# Antibody variants against a RelE/StbE family toxin

The target was a bacterial addiction module toxin of the RelE/StbE family, its residues written without a prefix: MSFALVTTQHFERRARKFLRKHPDLRQALRDTLDGLCRDPFQPKLKLHPLSGNLGGVQAVSVTYSYRVTLLVRVTEQEIVLLDIGTHDEVYR

The starting antibody Fv, with heavy (H:) and light (L:) chains each numbered sequentially, was: VH: QVQLVQSGAEVKKPGASVKVSCKAFGYNFNRYIAHWVRQAPGQGLEWVGWIDPSIGDTNYAQKFQGRVTMTRDTSISTAYMELSRLRSDDTAVYYCARYSSSSPALDIWGQGTMVTVSS VL: DIQMTQSPSSVSASVGDRVTIACRASESIGTILNWYQQRPGKAPQLLIYAASNLQSGVPSRFSGSGSGTDFTLTINSLQPEDFATYYCQQSYGDPFTFGGGTKLEIK

This is the structural model for those sequences.
Amino acid sequence: MSFALVTTQHFERRARKFLRKHPDLRQALRDTLDGLCRDPFQPKLKLHPLSGNLGGVQAVSVTYSYRVTLLVRVTEQEIVLLDIGTHDEVYR
Amino acid sequence: QVQLVQSGAEVKKPGASVKVSCKAFGYNFNRYIAHWVRQAPGQGLEWVGWIDPSIGDTNYAQKFQGRVTMTRDTSISTAYMELSRLRSDDTAVYYCARYSSSSPALDIWGQGTMVTVSS
Amino acid sequence: DIQMTQSPSSVSASVGDRVTIACRASESIGTILNWYQQRPGKAPQLLIYAASNLQSGVPSRFSGSGSGTDFTLTINSLQPEDFATYYCQQSYGDPFTFGGGTKLEIK
Repeated sequence: MSFALVTTQHFERRARKFLRKHPDLRQALRDTLDGLCRDPFQPKLKLHPLSGNLGGVQAVSVTYSYRVTLLVRVTEQEIVLLDIGTHDEVYR
Repeated sequence: QVQLVQSGAEVKKPGASVKVSCKAFGYNFNRYIAHWVRQAPGQGLEWVGWIDPSIGDTNYAQKFQGRVTMTRDTSISTAYMELSRLRSDDTAVYYCARYSSSSPALDIWGQGTMVTVSS
Repeated sequence: DIQMTQSPSSVSASVGDRVTIACRASESIGTILNWYQQRPGKAPQLLIYAASNLQSGVPSRFSGSGSGTDFTLTINSLQPEDFATYYCQQSYGDPFTFGGGTKLEIK
């Protein structure tokens, strides 16, 4: 089953700043988002809950250093994209 | 205890300016965007704008563009909102609030600062 | 700007009643809709984020649902402390916008 990606303006601003700072990671980010659409549970995405977060927010890896945070809504087949950045930037 | 503490009430004449402060406690101020929202007496909530404390970027509602300035001092974990050329319809309680992308919502609010503009 | 229309503007209900409050967005906002409670003389407090997720410490009698443009807040088994004004708010895009509020009065 495929999932629809839903964004916020916050995520879009953060993603633009991320890609300006890391233009070499454009394909990695695209691959991550495409992978989420196909199957957010695939092992290479490393989907995992944020430590200490009670609201169900999860993270996937773009690279070793960078994460995207999100909500998976299985019934609605939606993924809400929340933030992008380093571990310290998105886990806090 | 995570909280936002705002400066005290202000009474101003039309044409003056006001600067409201919002000090963060119990969390890393630089990691969360601070929003400003106002509420006129007996009315609903109206968004004024936000500041990203890490880099100082701002975004303001169109009706306040040119009259509002948001700043911060990261060394004391404090955000500021300055509103100039005040008029009587700027009378409101001004709230600061923390945006958490983990919700995504305004999850922590200051107590509010009453600004009264009268002749 | 995304306009948020909230109804009813006020409601009177008894302790133990079920109350439903509606919120409609002028365009699709996905599920990026939040609900706040404001008690008289106090700052708003987050109740529900992303349409249906309860904020920490919010009683389970509160629930939210909806996506796209139509959203509801439901209070099951109304309690005296639920006397307040309730606001919906979208955080999908700038400016963040709020519904006009629903004042809940307990008989």

All structures and effects on binding described here were computed, and none was measured.

## The heavy-chain loops and the light chain near Gln9

The predicted outcome of swapping H:arginine 31 to valine was a large loss of binding. In CDR-H1, H:Arg31 had hydrogen-bonded to the backbone of the target's Asp88 and rested against Asp88 and Arg92, despite the latter's like charge. The variant could not be placed reliably, but valine plausibly lacked the necessary reach and polarity.

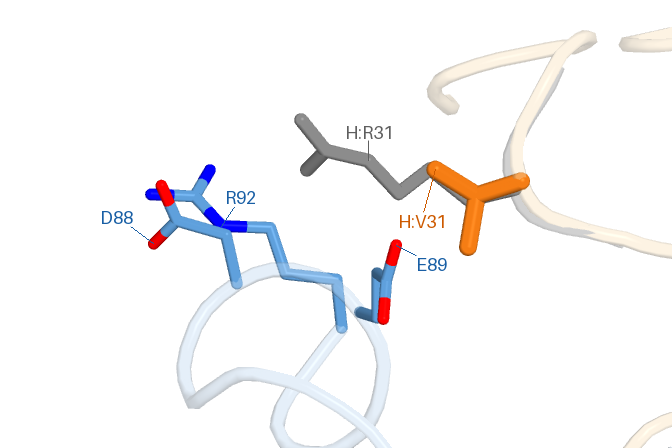
H:arginine 31 (gray) to valine (orange), overlaid on the earlier pose, with target Asp88, Glu89 and Arg92 (blue). In every panel, a dashed line is a polar contact in that particular model; some don't hold up in repeat predictions, and the text doesn't count them.

Carrying L:glycine 93 to glutamine, the antibody was predicted to bind far more weakly than the incumbent, the best design so far. This CDR-L3 glycine had only grazed Gln9. With the variant's placement uncertain, the contacts left the loss unexplained.

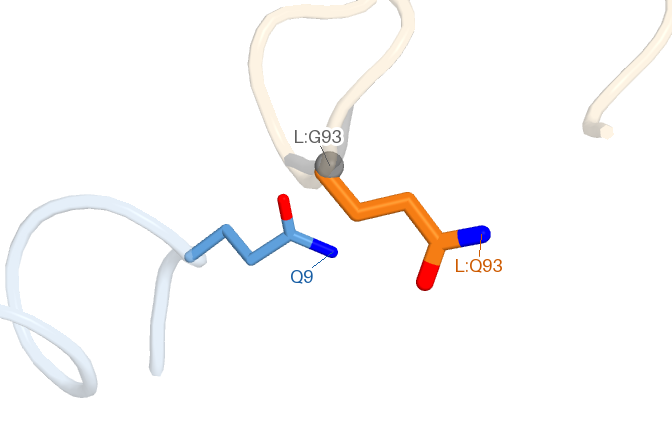
L:glycine 93 to glutamine, overlaid on the earlier pose, with Gln9.

With H:arginine 31 to asparagine, the modelled hold loosened sharply, and no dependable complex emerged. Asparagine can donate hydrogen bonds but, like valine, is short, suggesting that polarity could not replace arginine's reach or charge near Asp88.

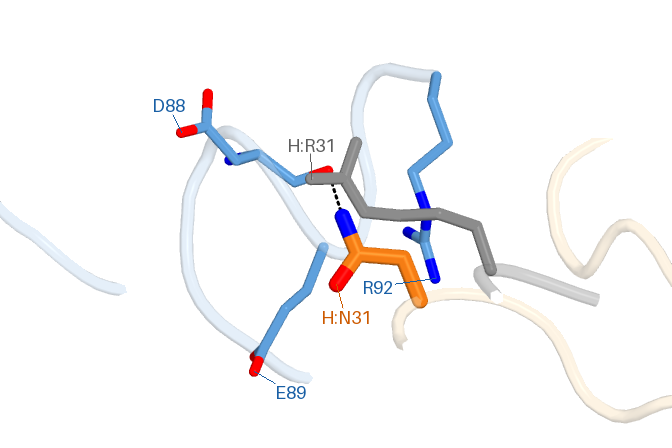
H:arginine 31 to asparagine, with Asp88, Glu89 and Arg92.

With H:tryptophan 50 to tyrosine and H:aspartate 57 to isoleucine, the antibody was predicted to hold the target much less firmly. In CDR-H2, H:Trp50 had lain against Arg13, while H:Asp57 had no consistent partner. The new geometry was unresolved, and either the smaller ring or the lost charge could have been responsible.

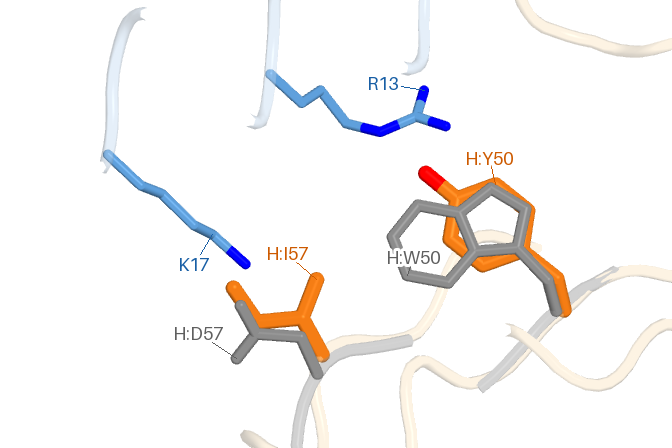
H:tryptophan 50 to tyrosine and H:aspartate 57 to isoleucine, overlaid on the earlier pose, with Arg13 and Lys17.

Swapping H:arginine 31 to tyrosine and H:serine 102 to methionine yielded a far looser predicted binder, with no trustworthy placement. In CDR-H3, H:Ser102 had brushed Leu50, Asn53, Val57, Leu82 and Val90. Methionine might suit such mostly hydrophobic neighbours, but its effect was inseparable from that of removing H:Arg31.

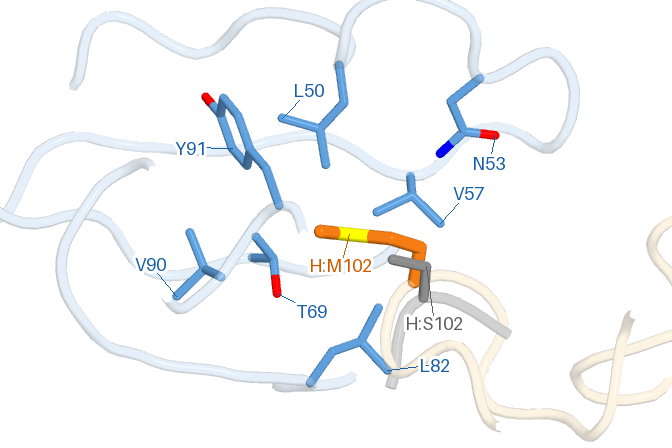
H:serine 102 to methionine, with Leu50, Asn53, Val57, Leu82 and Val90.

The computed outcome of H:aspartate 57 to glutamate was a large loss of binding. The swap kept the charge and added just a methylene group at a position with no steady partner. The variant's placement was uncertain, and the contacts offered no explanation.

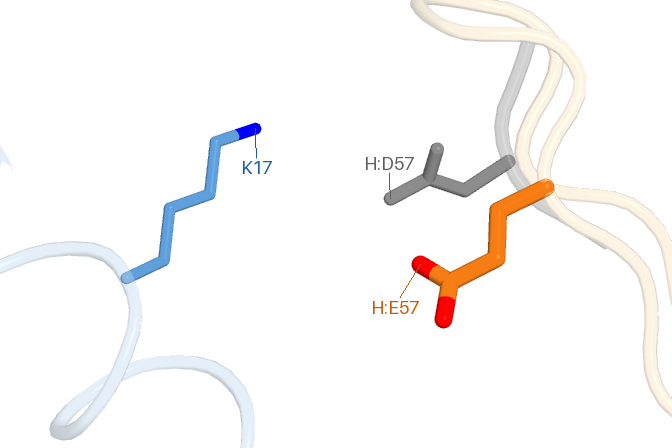
H:aspartate 57 to glutamate, with Lys17.

Carrying H:aspartate 57 to glycine and L:glycine 30 to leucine, the variant was predicted to be a weaker binder than the incumbent. Neither original residue had touched the target consistently, and the new ones could not be located reliably, so neither swap could be singled out.

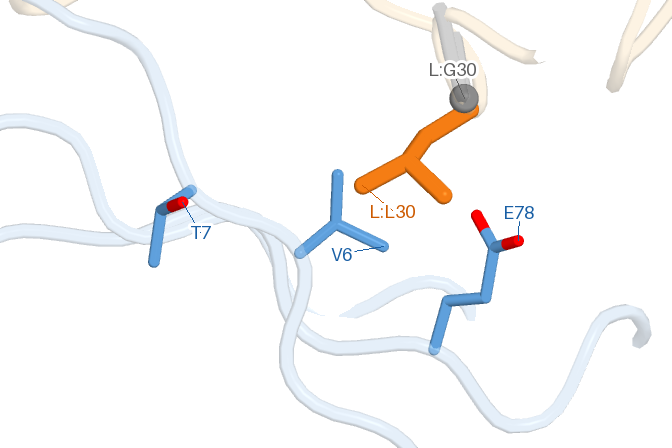
L:glycine 30 to leucine, overlaid on the earlier pose, with Val6, Thr7 and Glu78.

With H:tryptophan 50 to tyrosine and H:serine 102 to arginine, the predicted hold loosened greatly. No clear binding arrangement emerged. Tyrosine may have offered Arg13 too little surface, or a bulky cation may have fitted poorly among Leu50, Val57 and Leu82.

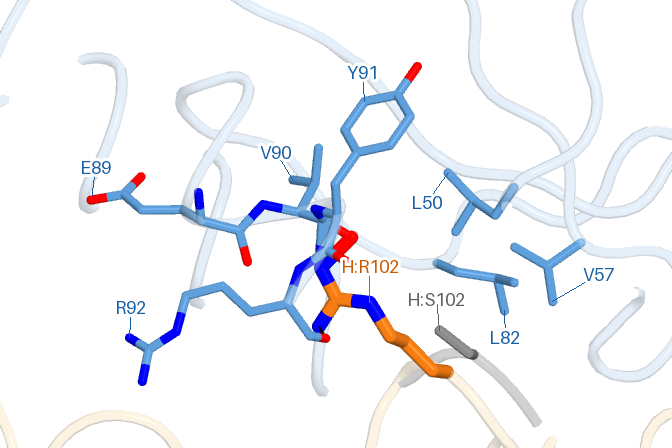
H:serine 102 to arginine, with Leu50, Val57, Leu82 and Val90.

With H:aspartate 52 to serine, the modelled antibody held the target far less firmly. H:Asp52 had only skimmed Lys17, and the serine's contacts were undetermined. Because charges attract without close packing, removing an acid near this lysine may have cost more than the light contact suggested.

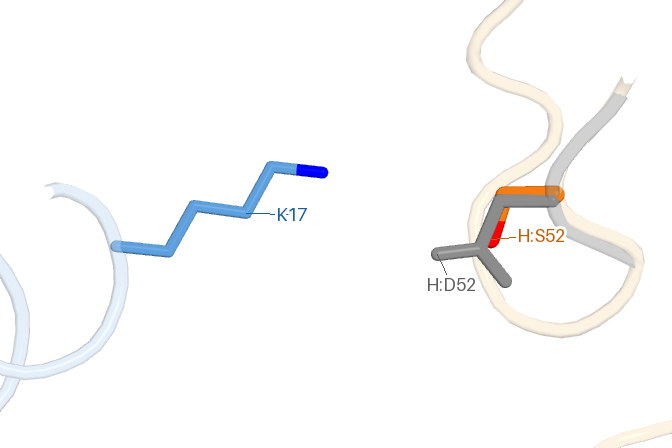
H:aspartate 52 to serine, overlaid on the earlier pose, with Lys17.

Swapping H:tryptophan 50 to glutamate yielded a much looser predicted binder. Glutamate could in principle pair with Arg13, yet no convincing complex formed. Arginine often lies flat on aromatic rings, so tryptophan's broad face probably mattered, a reading consistent with both variants carrying H:Tyr50.

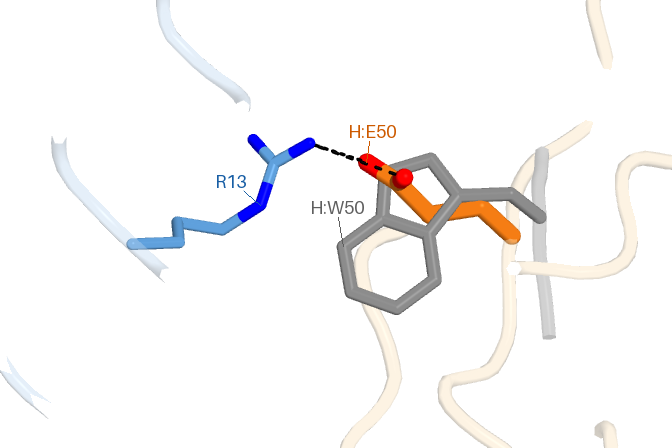
H:tryptophan 50 to glutamate, with Arg13.

## CDR-L1 on the strands and CDR-H2 at Lys17

The predicted outcome of L:glycine 30 to serine was a large gain in binding, and this variant became the incumbent. Where glycine had made no lasting contact, L:Ser30 hydrogen-bonded to Arg73 and Glu78 on the target's strands. A hydroxyl both donates and accepts hydrogen bonds, which probably suited these oppositely charged neighbours.

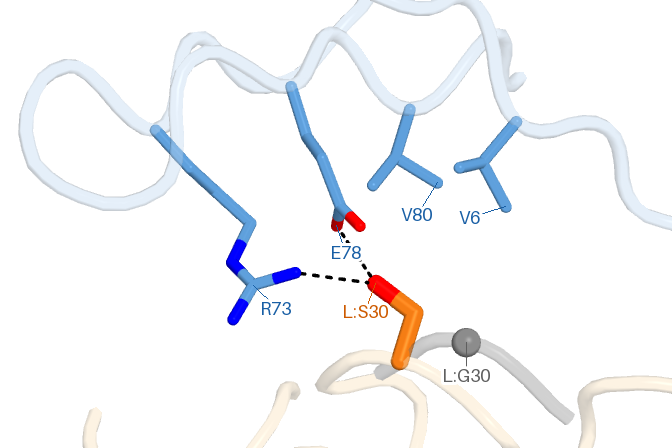
L:glycine 30 to serine, with Val6, Arg73, Glu78 and Val80.

Carrying H:isoleucine 55 to aspartate as well, the antibody was predicted to bind more strongly, and the swap was kept. The incumbent's isoleucine had only grazed Lys17, whereas H:Asp55 formed a salt bridge with it, the likely source of the gain. Elsewhere, L:Ser30 settled against Val6, and L:Ser67 lost a hydrogen bond to Arg73.

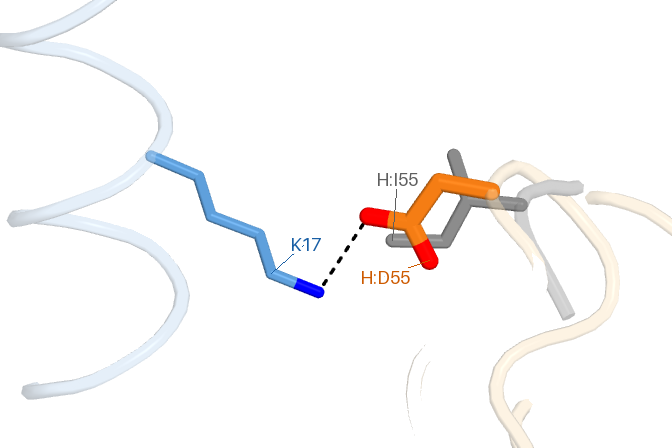
H:isoleucine 55 to aspartate, with Lys17.

With L:isoleucine 32 to threonine, the computed hold loosened. L:Ile32 had packed against Thr8 and Val80, which the smaller, more polar threonine scarcely reached. The backbone of L:Asp94 also lost its hydrogen bond to Gln9. New packing of L:Asn53 on Gly55 and L:Tyr92 on Val6 apparently did not compensate, and isoleucine stayed.

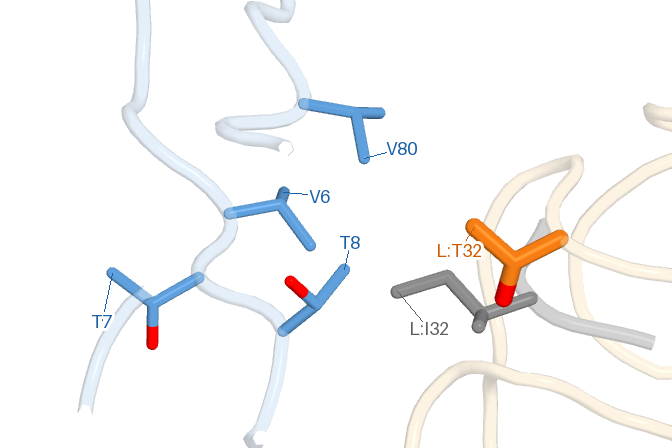
L:isoleucine 32 to threonine, with Val6, Thr7, Thr8 and Val80.

## Around the Arg13 helix and Arg73

With H:isoleucine 33 to aspartate and L:glycine 93 to asparagine, the antibody was predicted to hold the target more firmly, and both swaps entered the incumbent. H:Ile33 had merely brushed His10, while H:Asp33 made a salt bridge with Arg13. L:Asn93, like the glycine, hardly met Gln9.

The surroundings shifted too. H:Asp52 gained a salt bridge to Arg13, H:Asp57 came against Lys17, and the H:Ser102 backbone hydrogen-bonded to the target's Asn53. Meanwhile L:Asp94 lost its bridge to Arg13, and L:Ser30 its packing on Val6. The transfer of Arg13 to heavy-chain acids was a plausible cause of the gain, but neither swap was tested alone.

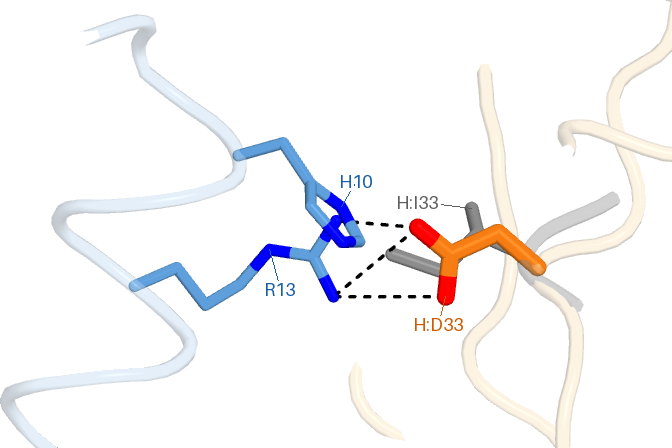
H:isoleucine 33 to aspartate, with His10 and Arg13.

Swapping H:tyrosine 99 to tryptophan and L:serine 30 to aspartate yielded a looser predicted binder, so neither was kept. Tryptophan rested on His10 as tyrosine had. L:Asp30 packed against Val6 and formed a salt bridge with Arg73, but put a negative charge beside Glu78, formerly a hydrogen-bond partner. H:Ser102 lost its backbone bond to Asn53, and L:Tyr49 and L:Asn53 their packing on Gly55. Repulsion, the larger ring or both may have been responsible.

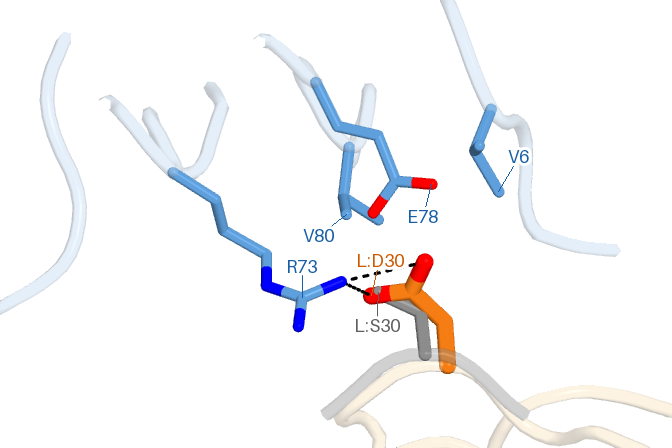
L:serine 30 to aspartate, with Val6, Arg73, Glu78 and Val80.

The predicted outcome of H:aspartate 57 to glutamate, made on this incumbent, was no real change in binding, and aspartate stayed. H:Asp57 had both packed against Lys17 and formed a salt bridge with it. Glutamate kept the bridge and added another to Arg16 but gave up the packing, perhaps an even trade. The same swap had been very costly in the starting design, so its effect depended on the surrounding sequence.

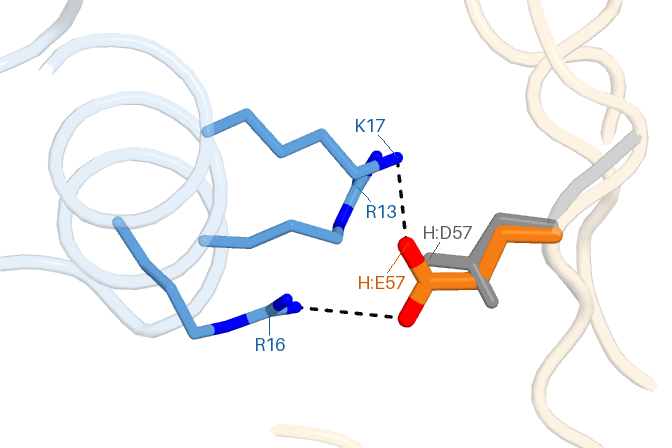
H:aspartate 57 to glutamate, with Arg13, Arg16 and Lys17.

## The whole interface

The best design carried L:Ser30, H:Asp55, H:Asp33 and L:Asn93, and was predicted to bind far better than the start: VH: QVQLVQSGAEVKKPGASVKVSCKAFGYNFNRYDAHWVRQAPGQGLEWVGWIDPSDGDTNYAQKFQGRVTMTRDTSISTAYMELSRLRSDDTAVYYCARYSSSSPALDIWGQGTMVTVSS VL: DIQMTQSPSSVSASVGDRVTIACRASESISTILNWYQQRPGKAPQLLIYAASNLQSGVPSRFSGSGSGTDFTLTINSLQPEDFATYYCQQSYNDPFTFGGGTKLEIK

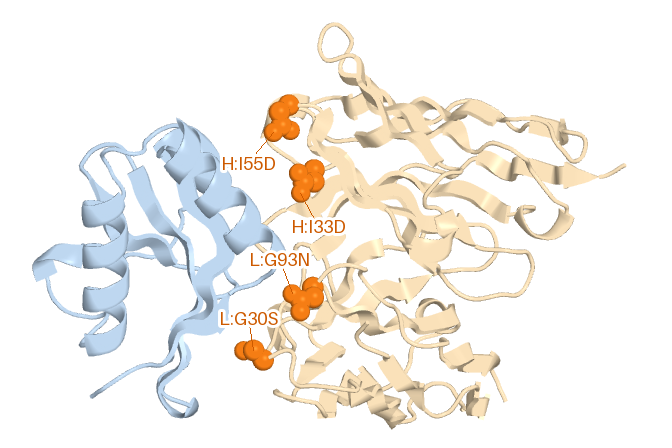
The final complex, with the target pale blue, the binder pale orange and side chains that differ from the start as orange spheres.

The predictions favored acids facing the target's basic helix: H:Asp33, H:Asp52, H:Asp55 and H:Asp57 around Arg13 and Lys17, alongside the aromatic rings of H:Trp50 on Arg13 and H:Tyr99 on His10. On the strands, they favored a small hydroxyl at L:Ser30 between Arg73 and Glu78, and hydrophobic bulk at L:Ile32 against Val80 and neighbouring Thr8. Near Asp88, they preferred the long, basic H:Arg31 to every replacement tried. Other contacts, including H:Ser101 with Asp83, H:Pro104 with Leu82, L:Tyr49 with Gly55, and L:Tyr92 and L:Asp94 with Gln9, came from positions never varied.

The predictions argued against shortening H:Arg31 or L:Ile32, neutralizing H:Asp52, trading H:Trp50 for an acid, or replacing L:Gly93 with glutamine. Bulky replacements for H:Ser102 and an acid beside Glu78 also looked unfavorable, though they appeared only in paired swaps.